The target is a death domain-containing protein from the sponge Amphimedon queenslandica: MESHLDSRPSLAELMREVCLTAEWHHIGVMLDLDPDKLNAIHHSTTSVSDKTSDMYKLWLDSKPQATRRQLVEVLESMDLNRKALDYKKYLKGKITSFA

The starting binder is a nanobody (VHH): QVQLQESGGGLVQPGGSLRLSCAASGSFKVPFRMGWYRQAPGKQREQVATISYIQYTNYADSVKGRFTISRDNAKNTVYLQMNSLKPEDTAVYYCNALYSDGSPSMGQSWGQGTQVTVSS

A model of the two together, with the target as the first chain:
Amino acid sequence: MESHLDSRPSLAELMREVCLTAEWHHIGVMLDLDPDKLNAIHHSTTSVSDKTSDMYKLWLDSKPQATRRQLVEVLESMDLNRKALDYKKYLKGKITSFA
Amino acid sequence: QVQLQESGGGLVQPGGSLRLSCAASGSFKVPFRMGWYRQAPGKQREQVATISYIQYTNYADSVKGRFTISRDNAKNTVYLQMNSLKPEDTAVYYCNALYSDGSPSMGQSWGQGTQVTVSS
Repeated sequence: MESHLDSRPSLAELMREVCLTAEWHHIGVMLDLDPDKLNAIHHSTTSVSDKTSDMYKLWLDSKPQATRRQLVEVLESMDLNRKALDYKKYLKGKITSFA
Repeated sequence: QVQLQESGGGLVQPGGSLRLSCAASGSFKVPFRMGWYRQAPGKQREQVATISYIQYTNYADSVKGRFTISRDNAKNTVYLQMNSLKPEDTAVYYCNALYSDGSPSMGQSWGQGTQVTVSS
């Protein structure tokens, strides 16, 4: 469990397991993403799902040290505890399937 | 409004060490970035070190290897460990915090400053 939290997530995993709506921009800010690029995503004509995908891609592309733990901590800092718990449960399930 | 309370400044001999602390209070918003800036007399304020909520750090070249910024997110407190101090480190050190209000705009707060004096 702990080692999975310190590993880098994939974009596909994030879109499947950590679905965002209104929260995507603030999460991007807390992940230390470039404010100008976040604002460009915000003002695009794309869907919230596409904006979320663009923010996650920006994170993974610009932060080589990106980890699942960072996202969990950001979610918890914003009182998005159900999303954080569900993601941690998903990661725990991955470990159990190897046993 | 985020209010910042600095501590840890003082007078120290060259080669000495100091640890600055800055606690954010009166805020219900978590700063996404905190940092230390300094201003010597007659000079512009300059960035010394910053740290993000997720622990990404940046340092001015003049302090790399000598200063270490750290952050305790549970206490909303940032620290600056200053080792191998030199007379040119003499300045007023200011704490800074950046936070989001849930829109593209950002809020900013500054501390009152704490004097660091390095003299032989």

The site combines helical target residues (His26, Val29, Met30, Leu31, Gln70, Glu73, Val74 and Ser77) with loop residues (Asp32, Lys63, Gln65 and Ala66). From the binder's CDR1, Val30 and Phe32 lie against target Met30, and Arg33 forms a salt bridge with target Asp32. CDR2 contributes Ser52, Tyr53, Ile54 and Tyr56, while Ser100 in CDR3 meets target His26. Numbering is sequential along each chain and follows no antibody scheme.

All structures here are computer models, and the effects on binding are predicted from them, not measured. Each variant is built on and compared with the baseline, the best design so far.

With p.Tyr53Lys, predicted affinity decreases sharply. In the baseline, this CDR2 ring lies against target Met30, Glu73, Val74 and Ser77; with lysine, the binder has no reliable placement. Lysine might seem a natural partner for Glu73, but a flexible, charged chain probably cannot replace a broad ring over methionine and valine.

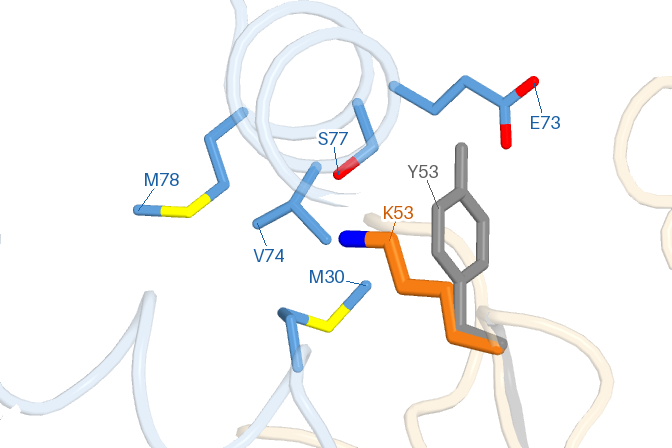
Binder p.Tyr53Lys is laid onto the baseline pose, with the old side chain in gray, the new one in orange, and target Met30, Glu73, Val74, Ser77 and Met78 in blue. Only one of the repeated predictions is pictured each time, with dashes for its possible hydrogen bonds; only those that persist from model to model count as bonds in the text.

The variant p.Ile54Val + p.Tyr56Leu ranks about level with the baseline and is not kept. Valine, one carbon smaller, preserves the contacts of isoleucine with target Leu31 and Gln70. Leu56 still reaches target Lys63 but loses the tyrosine's contact with Asp32, while binder Tyr53 gains a hydrogen bond to the backbone of target Glu73. The changes may each be neutral, or they may cancel.

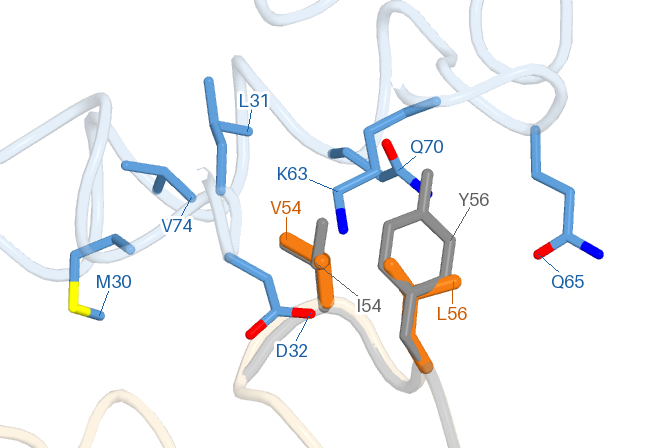
Binder p.Ile54Val + p.Tyr56Leu is shown with target Leu31, Asp32, Lys63 and Gln70.

The change p.Tyr53Asn is expected to reduce affinity greatly. The modelled complex becomes uncertain, so no new contacts can be assigned. Asparagine is short and polar, and it presumably leaves bare the surface of target Met30 and Val74 that tyrosine covers.

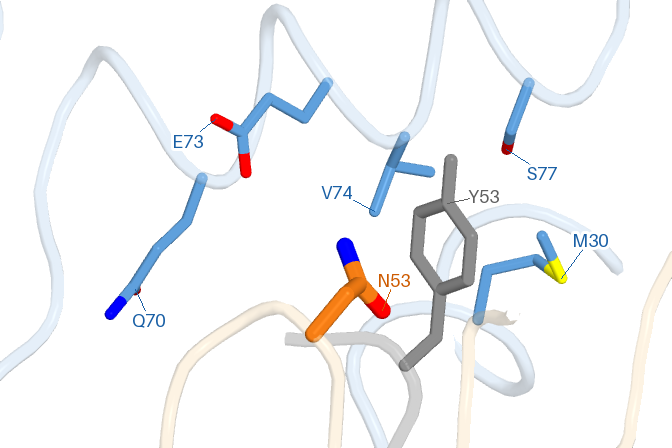
Binder p.Tyr53Asn appears beside target Met30, Glu73, Val74 and Ser77.

The pair p.Ile54Val + p.Gly102Arg comes out ahead in the prediction and becomes the baseline. Val54 again retains target Leu31 and Gln70, and the hydrogen bond from binder Tyr53 to the target Glu73 backbone appears here too. Position 102 in CDR3 makes no lasting contact as either glycine or arginine. Since the same hydrogen bond accompanies a level result with p.Ile54Val + p.Tyr56Leu, the contacts do not settle where the gain comes from.

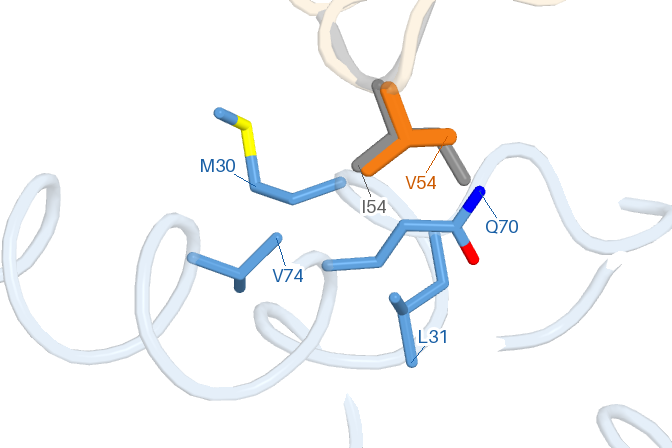
Binder p.Ile54Val is drawn among target Met30, Leu31, Gln70 and Val74.

Combining p.Phe32Val + p.Ser52Leu + p.Tyr56Phe gives a design that ranks far lower. It has no dependable pose. The changes shrink the side chain over target Val29 and Met30, put a larger, nonpolar group beside target Asp32, and remove a hydroxyl from the ring near Asp32 and Lys63. Any of these could contribute.

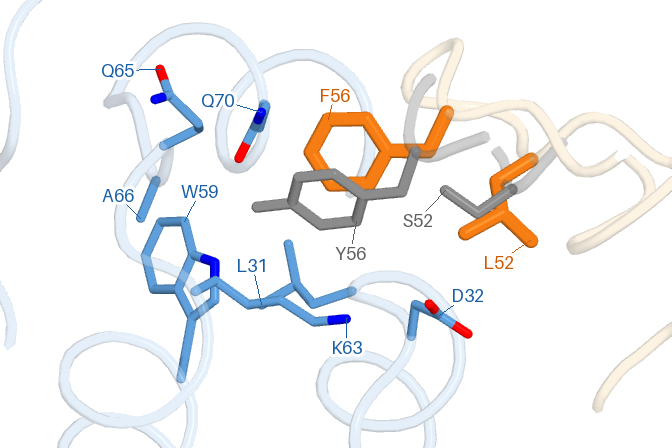
Binder p.Ser52Leu + p.Tyr56Phe is shown near target Leu31, Asp32, Lys63 and Gln65.

With p.Tyr53Phe, predicted affinity increases, and the change is carried forward. Phenylalanine keeps the contacts with target Met30, Glu73, Val74 and Ser77, giving up only the hydrogen bond to the Glu73 backbone. This suggests that the ring is the valuable part. A hydroxyl must shed water to enter an interface, and a hydrogen bond does not always repay that cost.

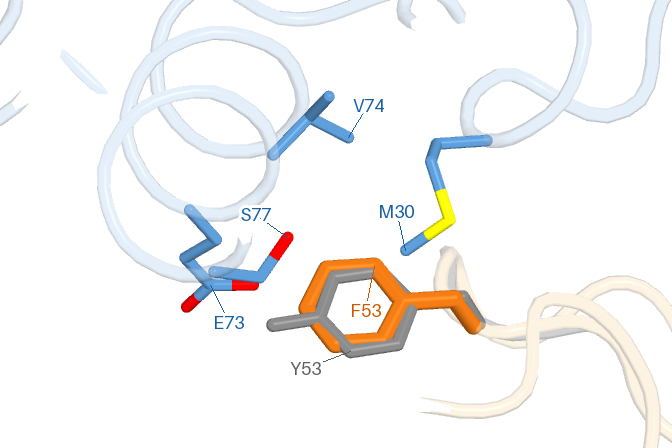
Binder p.Tyr53Phe is seen against target Met30, Glu73, Val74 and Ser77.

The variant p.Phe32Leu + p.Phe53Trp + p.Tyr56Phe is expected to be a much weaker binder. All the new side chains are hydrophobic, yet the nanobody cannot be placed with confidence. Shape may be the reason: tryptophan could be too large for the patch at target Met30 and Val74, or leucine could cover target Val29 and Met30 less well than a flat ring. The lost hydroxyl at binder position 56 may also count.

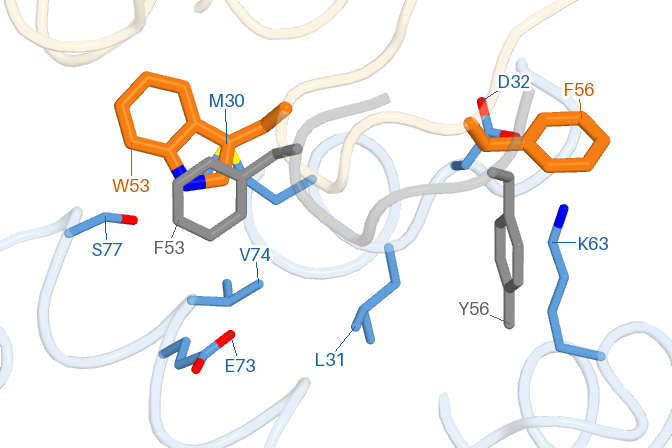
Binder p.Phe53Trp + p.Tyr56Phe is drawn with target Met30, Asp32, Lys63 and Val74.

The set p.Phe32Leu + p.Val54Ile + p.Tyr56Phe comes out far behind in the prediction. The pose is again unresolved, this time with binder Phe53 intact. Isoleucine fits against target Leu31 and Gln70 in the starting design, so suspicion falls more on the changes at 32 and 56, although this variant cannot separate them.

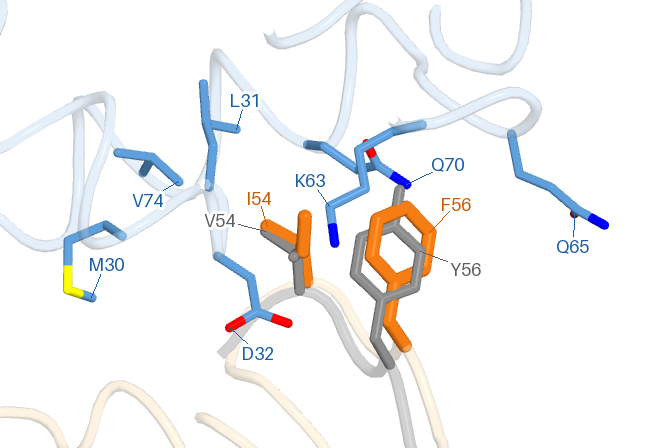
Binder p.Val54Ile + p.Tyr56Phe appears beside target Leu31, Asp32, Lys63 and Gln70.

For p.Phe32Ile + p.Ser52Arg, predicted affinity decreases steeply. Ile32 still touches target Val29 and Met30. Where serine simply rests against target Asp32, Arg52 forms a salt bridge, but the bridge from binder Arg33 disappears. The new ion pair thus replaces an existing one, perhaps with poorer geometry, and the missing ring at binder position 32 may add to the loss.

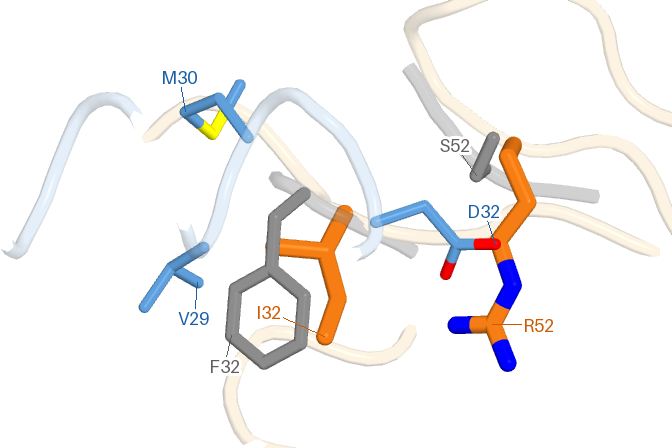
Binder p.Phe32Ile + p.Ser52Arg is shown with target Val29, Met30 and Asp32.

Together, p.Lys29Leu + p.Ser100Leu + p.Pro104Gly are expected to enhance affinity, and all three enter the baseline. Binder Ser100 only grazes target His26 and Val29, whereas leucine sits against both, offering nonpolar surface to a histidine ring and a valine. Binder positions 29 and 104 have no persistent contact before or after. The added packing is the most visible explanation, but no variant isolates it, and exchanging proline for glycine may also let CDR3 settle differently.

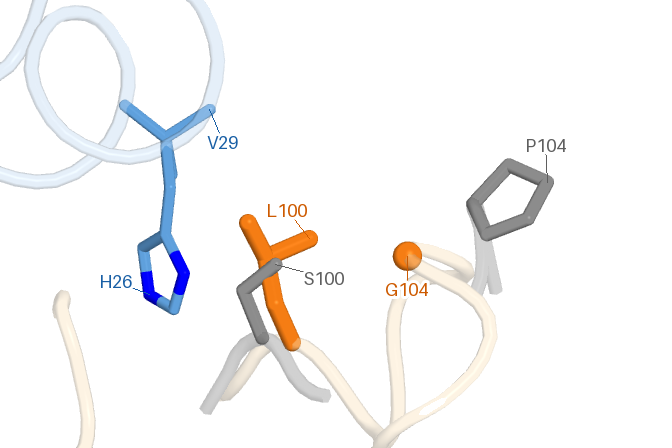
Binder p.Ser100Leu + p.Pro104Gly is drawn with target His26 and Val29.

The variant p.Ser52Tyr ranks far lower. Tyrosine touches target Asp32, as serine does, but the salt bridge between binder Arg33 and target Asp32 is lost. Both arginine and tyrosine at 52 accompany this loss, which suggests that bulk here crowds Arg33 away from its partner, whatever the charge.

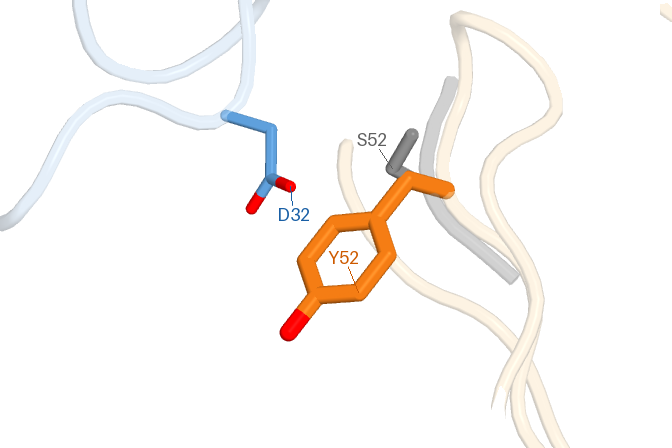
Binder p.Ser52Tyr is seen next to target Asp32.

With p.Arg33Lys + p.Ser52Lys, the nanobody is expected to be a far weaker binder. Lys52 makes a salt bridge with target Asp32, while Lys33 has no stable contact. A positive charge near the aspartate is apparently not enough. Arginine's flat guanidinium group can hold a carboxylate through paired hydrogen bonds, which may be why the arrangement of Arg33 beside a small Ser52 fares better.

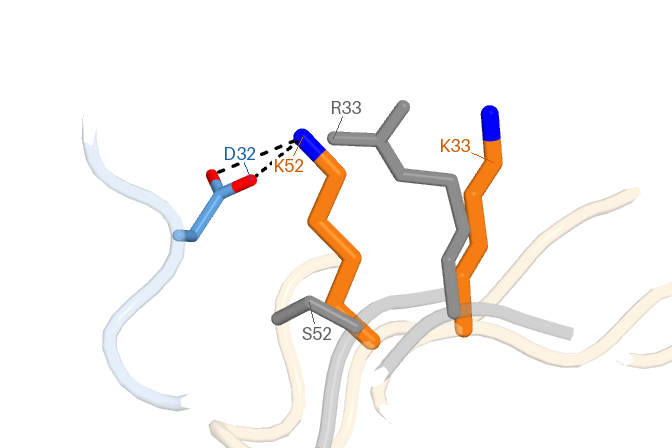
Binder p.Arg33Lys + p.Ser52Lys is shown with target Asp32.

The combination p.Ser52Gln + p.Phe53Gln + p.Val54Trp is expected to reduce affinity severely. No trustworthy pose emerges. These adjacent CDR2 changes add length beside target Asp32, replace the ring over target Met30 and Val74 with a polar amide, and bring a large indole to target Leu31 and Gln70. Each is a plausible liability, and their shares are unknown.

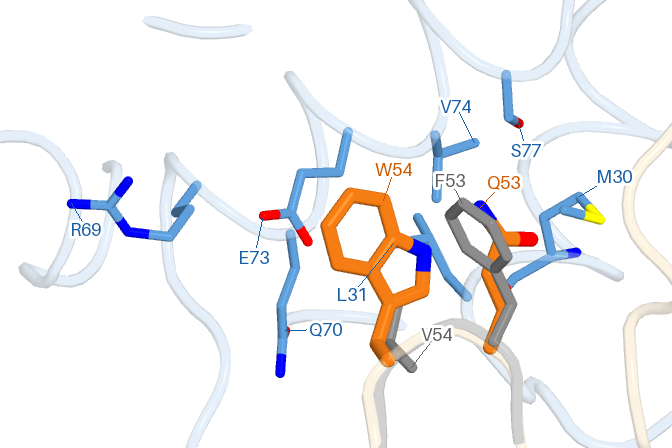
Binder p.Phe53Gln + p.Val54Trp is laid onto the baseline pose, with target Met30, Leu31, Gln70 and Val74.

On its own, p.Tyr56Phe comes out behind in the prediction. The ring keeps target Asp32 and Lys63 and even adds Gln65, so lost packing does not explain the result. These are polar loop residues, and they may suit a ring that carries a hydroxyl. Removing the same group helps at binder position 53, where the surroundings are more hydrophobic. Still, leucine at 56 is tolerated alongside p.Ile54Val, so the hydroxyl does not look essential.

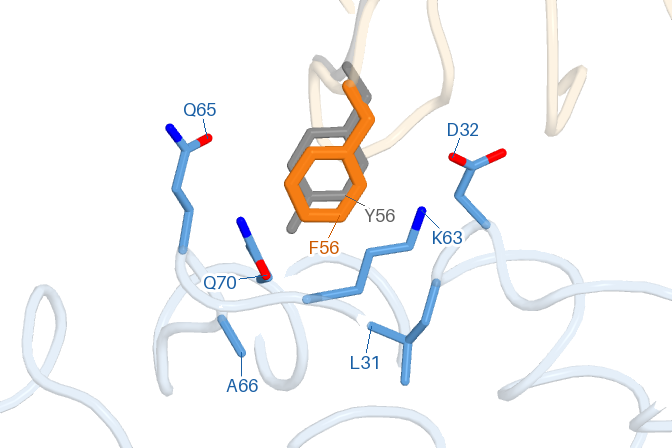
Binder p.Tyr56Phe appears near target Asp32, Lys63, Gln65 and Ala66.

With p.Val54Tyr, predicted affinity decreases greatly. Valine fits against target Leu31 and Gln70, whereas tyrosine leaves the binder without a well-defined position. Since valine and isoleucine can both occupy this spot, the likely explanation is that it has room for a compact aliphatic group but not for a long aromatic one.

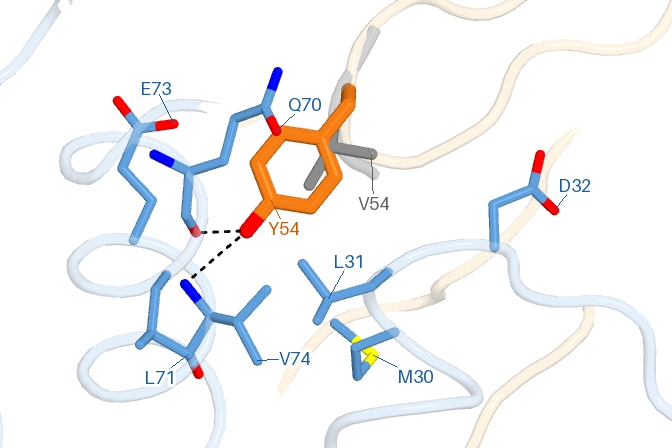
Binder p.Val54Tyr is drawn among target Met30, Leu31, Gln70 and Val74.

The variant p.Pro31Val ranks lower. Proline in CDR1 only brushes target Met30, and valine makes no consistent contact, but the interface shifts elsewhere. Binder Leu29 reaches target Met78, binder Gly104 forms a backbone hydrogen bond with target His26, and binder Met106 meets target Val29 as Leu100 loses it. Proline restricts the backbone, so its role may be to hold CDR1 in shape. New contacts need not add up to a better interface.

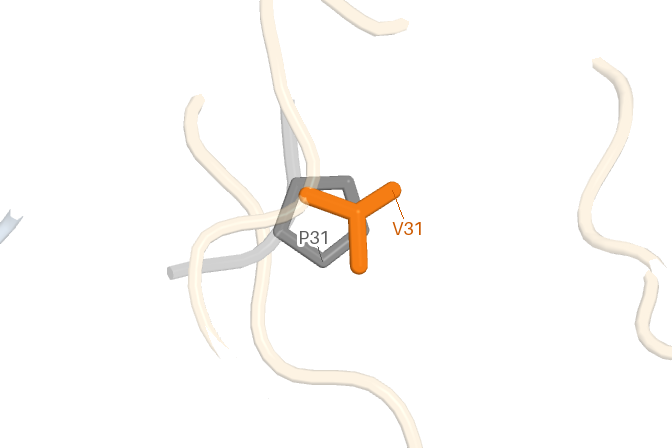
Binder p.Pro31Val is shown with no target residue close enough to be drawn.

The set p.Phe53Leu + p.Val54Arg + p.Tyr56Asp comes out far behind in the prediction. The nanobody finds no convincing placement, so only the old contacts offer clues. Leucine removes the ring over target Met30 and Val74, arginine brings a long, charged chain to target Leu31 and Gln70, and aspartate could be repelled by target Asp32 even though Lys63 is nearby. No one of these can be singled out.

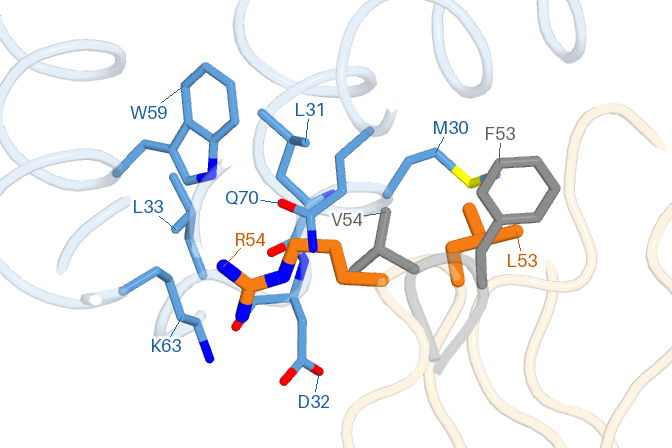
Binder p.Phe53Leu + p.Val54Arg is laid onto the baseline pose, with target Met30, Leu31, Asp32 and Gln70.

The change p.Phe53Ile is expected to give a much weaker binder. Isoleucine retains target Met30 but loses Glu73, Val74 and Ser77. A new contact from binder Leu100 to target Met30 and a backbone hydrogen bond from binder Gly104 to target His26 do not compensate. Hydrophobicity alone seems insufficient at 53, where the reach and flat face of a ring appear to matter.

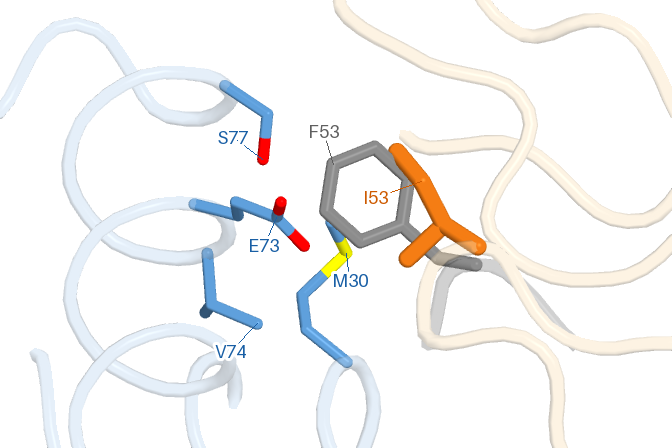
Binder p.Phe53Ile is seen with target Met30, Glu73, Val74 and Ser77.

For p.Phe32Trp + p.Arg33Asn + p.Ser52Lys, predicted affinity decreases sharply. Tryptophan keeps the contacts of phenylalanine with target Val29 and Met30. Asn33 loses the arginine's salt bridge to target Asp32 and finds no lasting partner, while Lys52 pairs with the aspartate instead. As before, a bridge from binder position 52 appears to be a poor substitute for the one from Arg33, though the larger ring may also carry a cost.

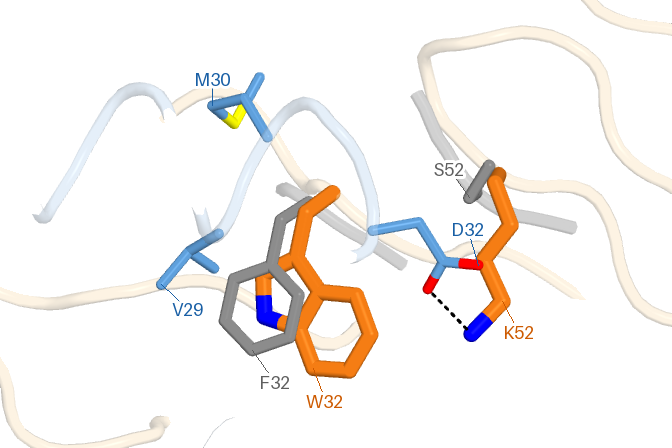
Binder p.Phe32Trp + p.Ser52Lys appears beside target Val29, Met30 and Asp32.

The best design overall carries p.Lys29Leu + p.Tyr53Phe + p.Ile54Val + p.Ser100Leu + p.Gly102Arg + p.Pro104Gly. It ranks far higher than the starting nanobody, and its interface is modelled with confidence.

Its sequence is: QVQLQESGGGLVQPGGSLRLSCAASGSFLVPFRMGWYRQAPGKQREQVATISFVQYTNYADSVKGRFTISRDNAKNTVYLQMNSLKPEDTAVYYCNALYLDRSGSMGQSWGQGTQVTVSS

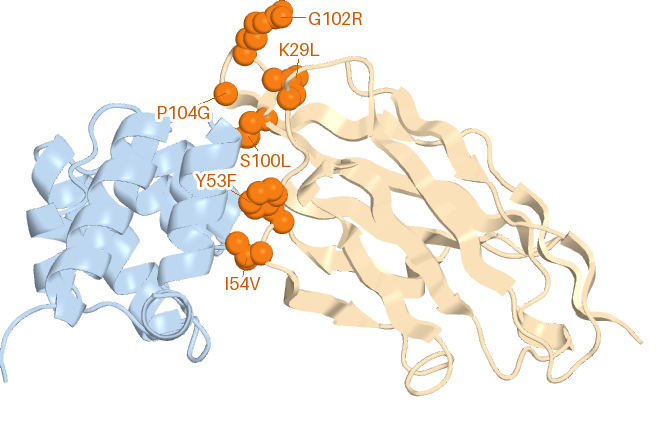
The whole final complex is shown with the target in pale blue, the binder in pale orange, and the side chains that differ from the start as orange spheres.

Against this target, the predictions favor a hydrophobic patch of well-matched shapes beside a precisely placed salt bridge. At binder position 53 they favor a six-membered ring, preferably phenylalanine, reaching from target Met30 to Glu73, Val74 and Ser77, with a compact aliphatic residue such as valine at 54. Target Asp32 is best met by binder Arg33, with a small serine at 52, and tyrosine does better than phenylalanine at 56. Binder Phe32 over target Val29 and Met30, and binder Leu100 against target His26 and Val29, are also favored, although the evidence for both comes only from combined changes. Binder Val30 contacts target Met30 but is untested.

The predictions argue against non-aromatic side chains at binder position 53, bulk at 52 or 54, moving the positive charge from 33 to 52, and exchanging binder Pro31 for valine.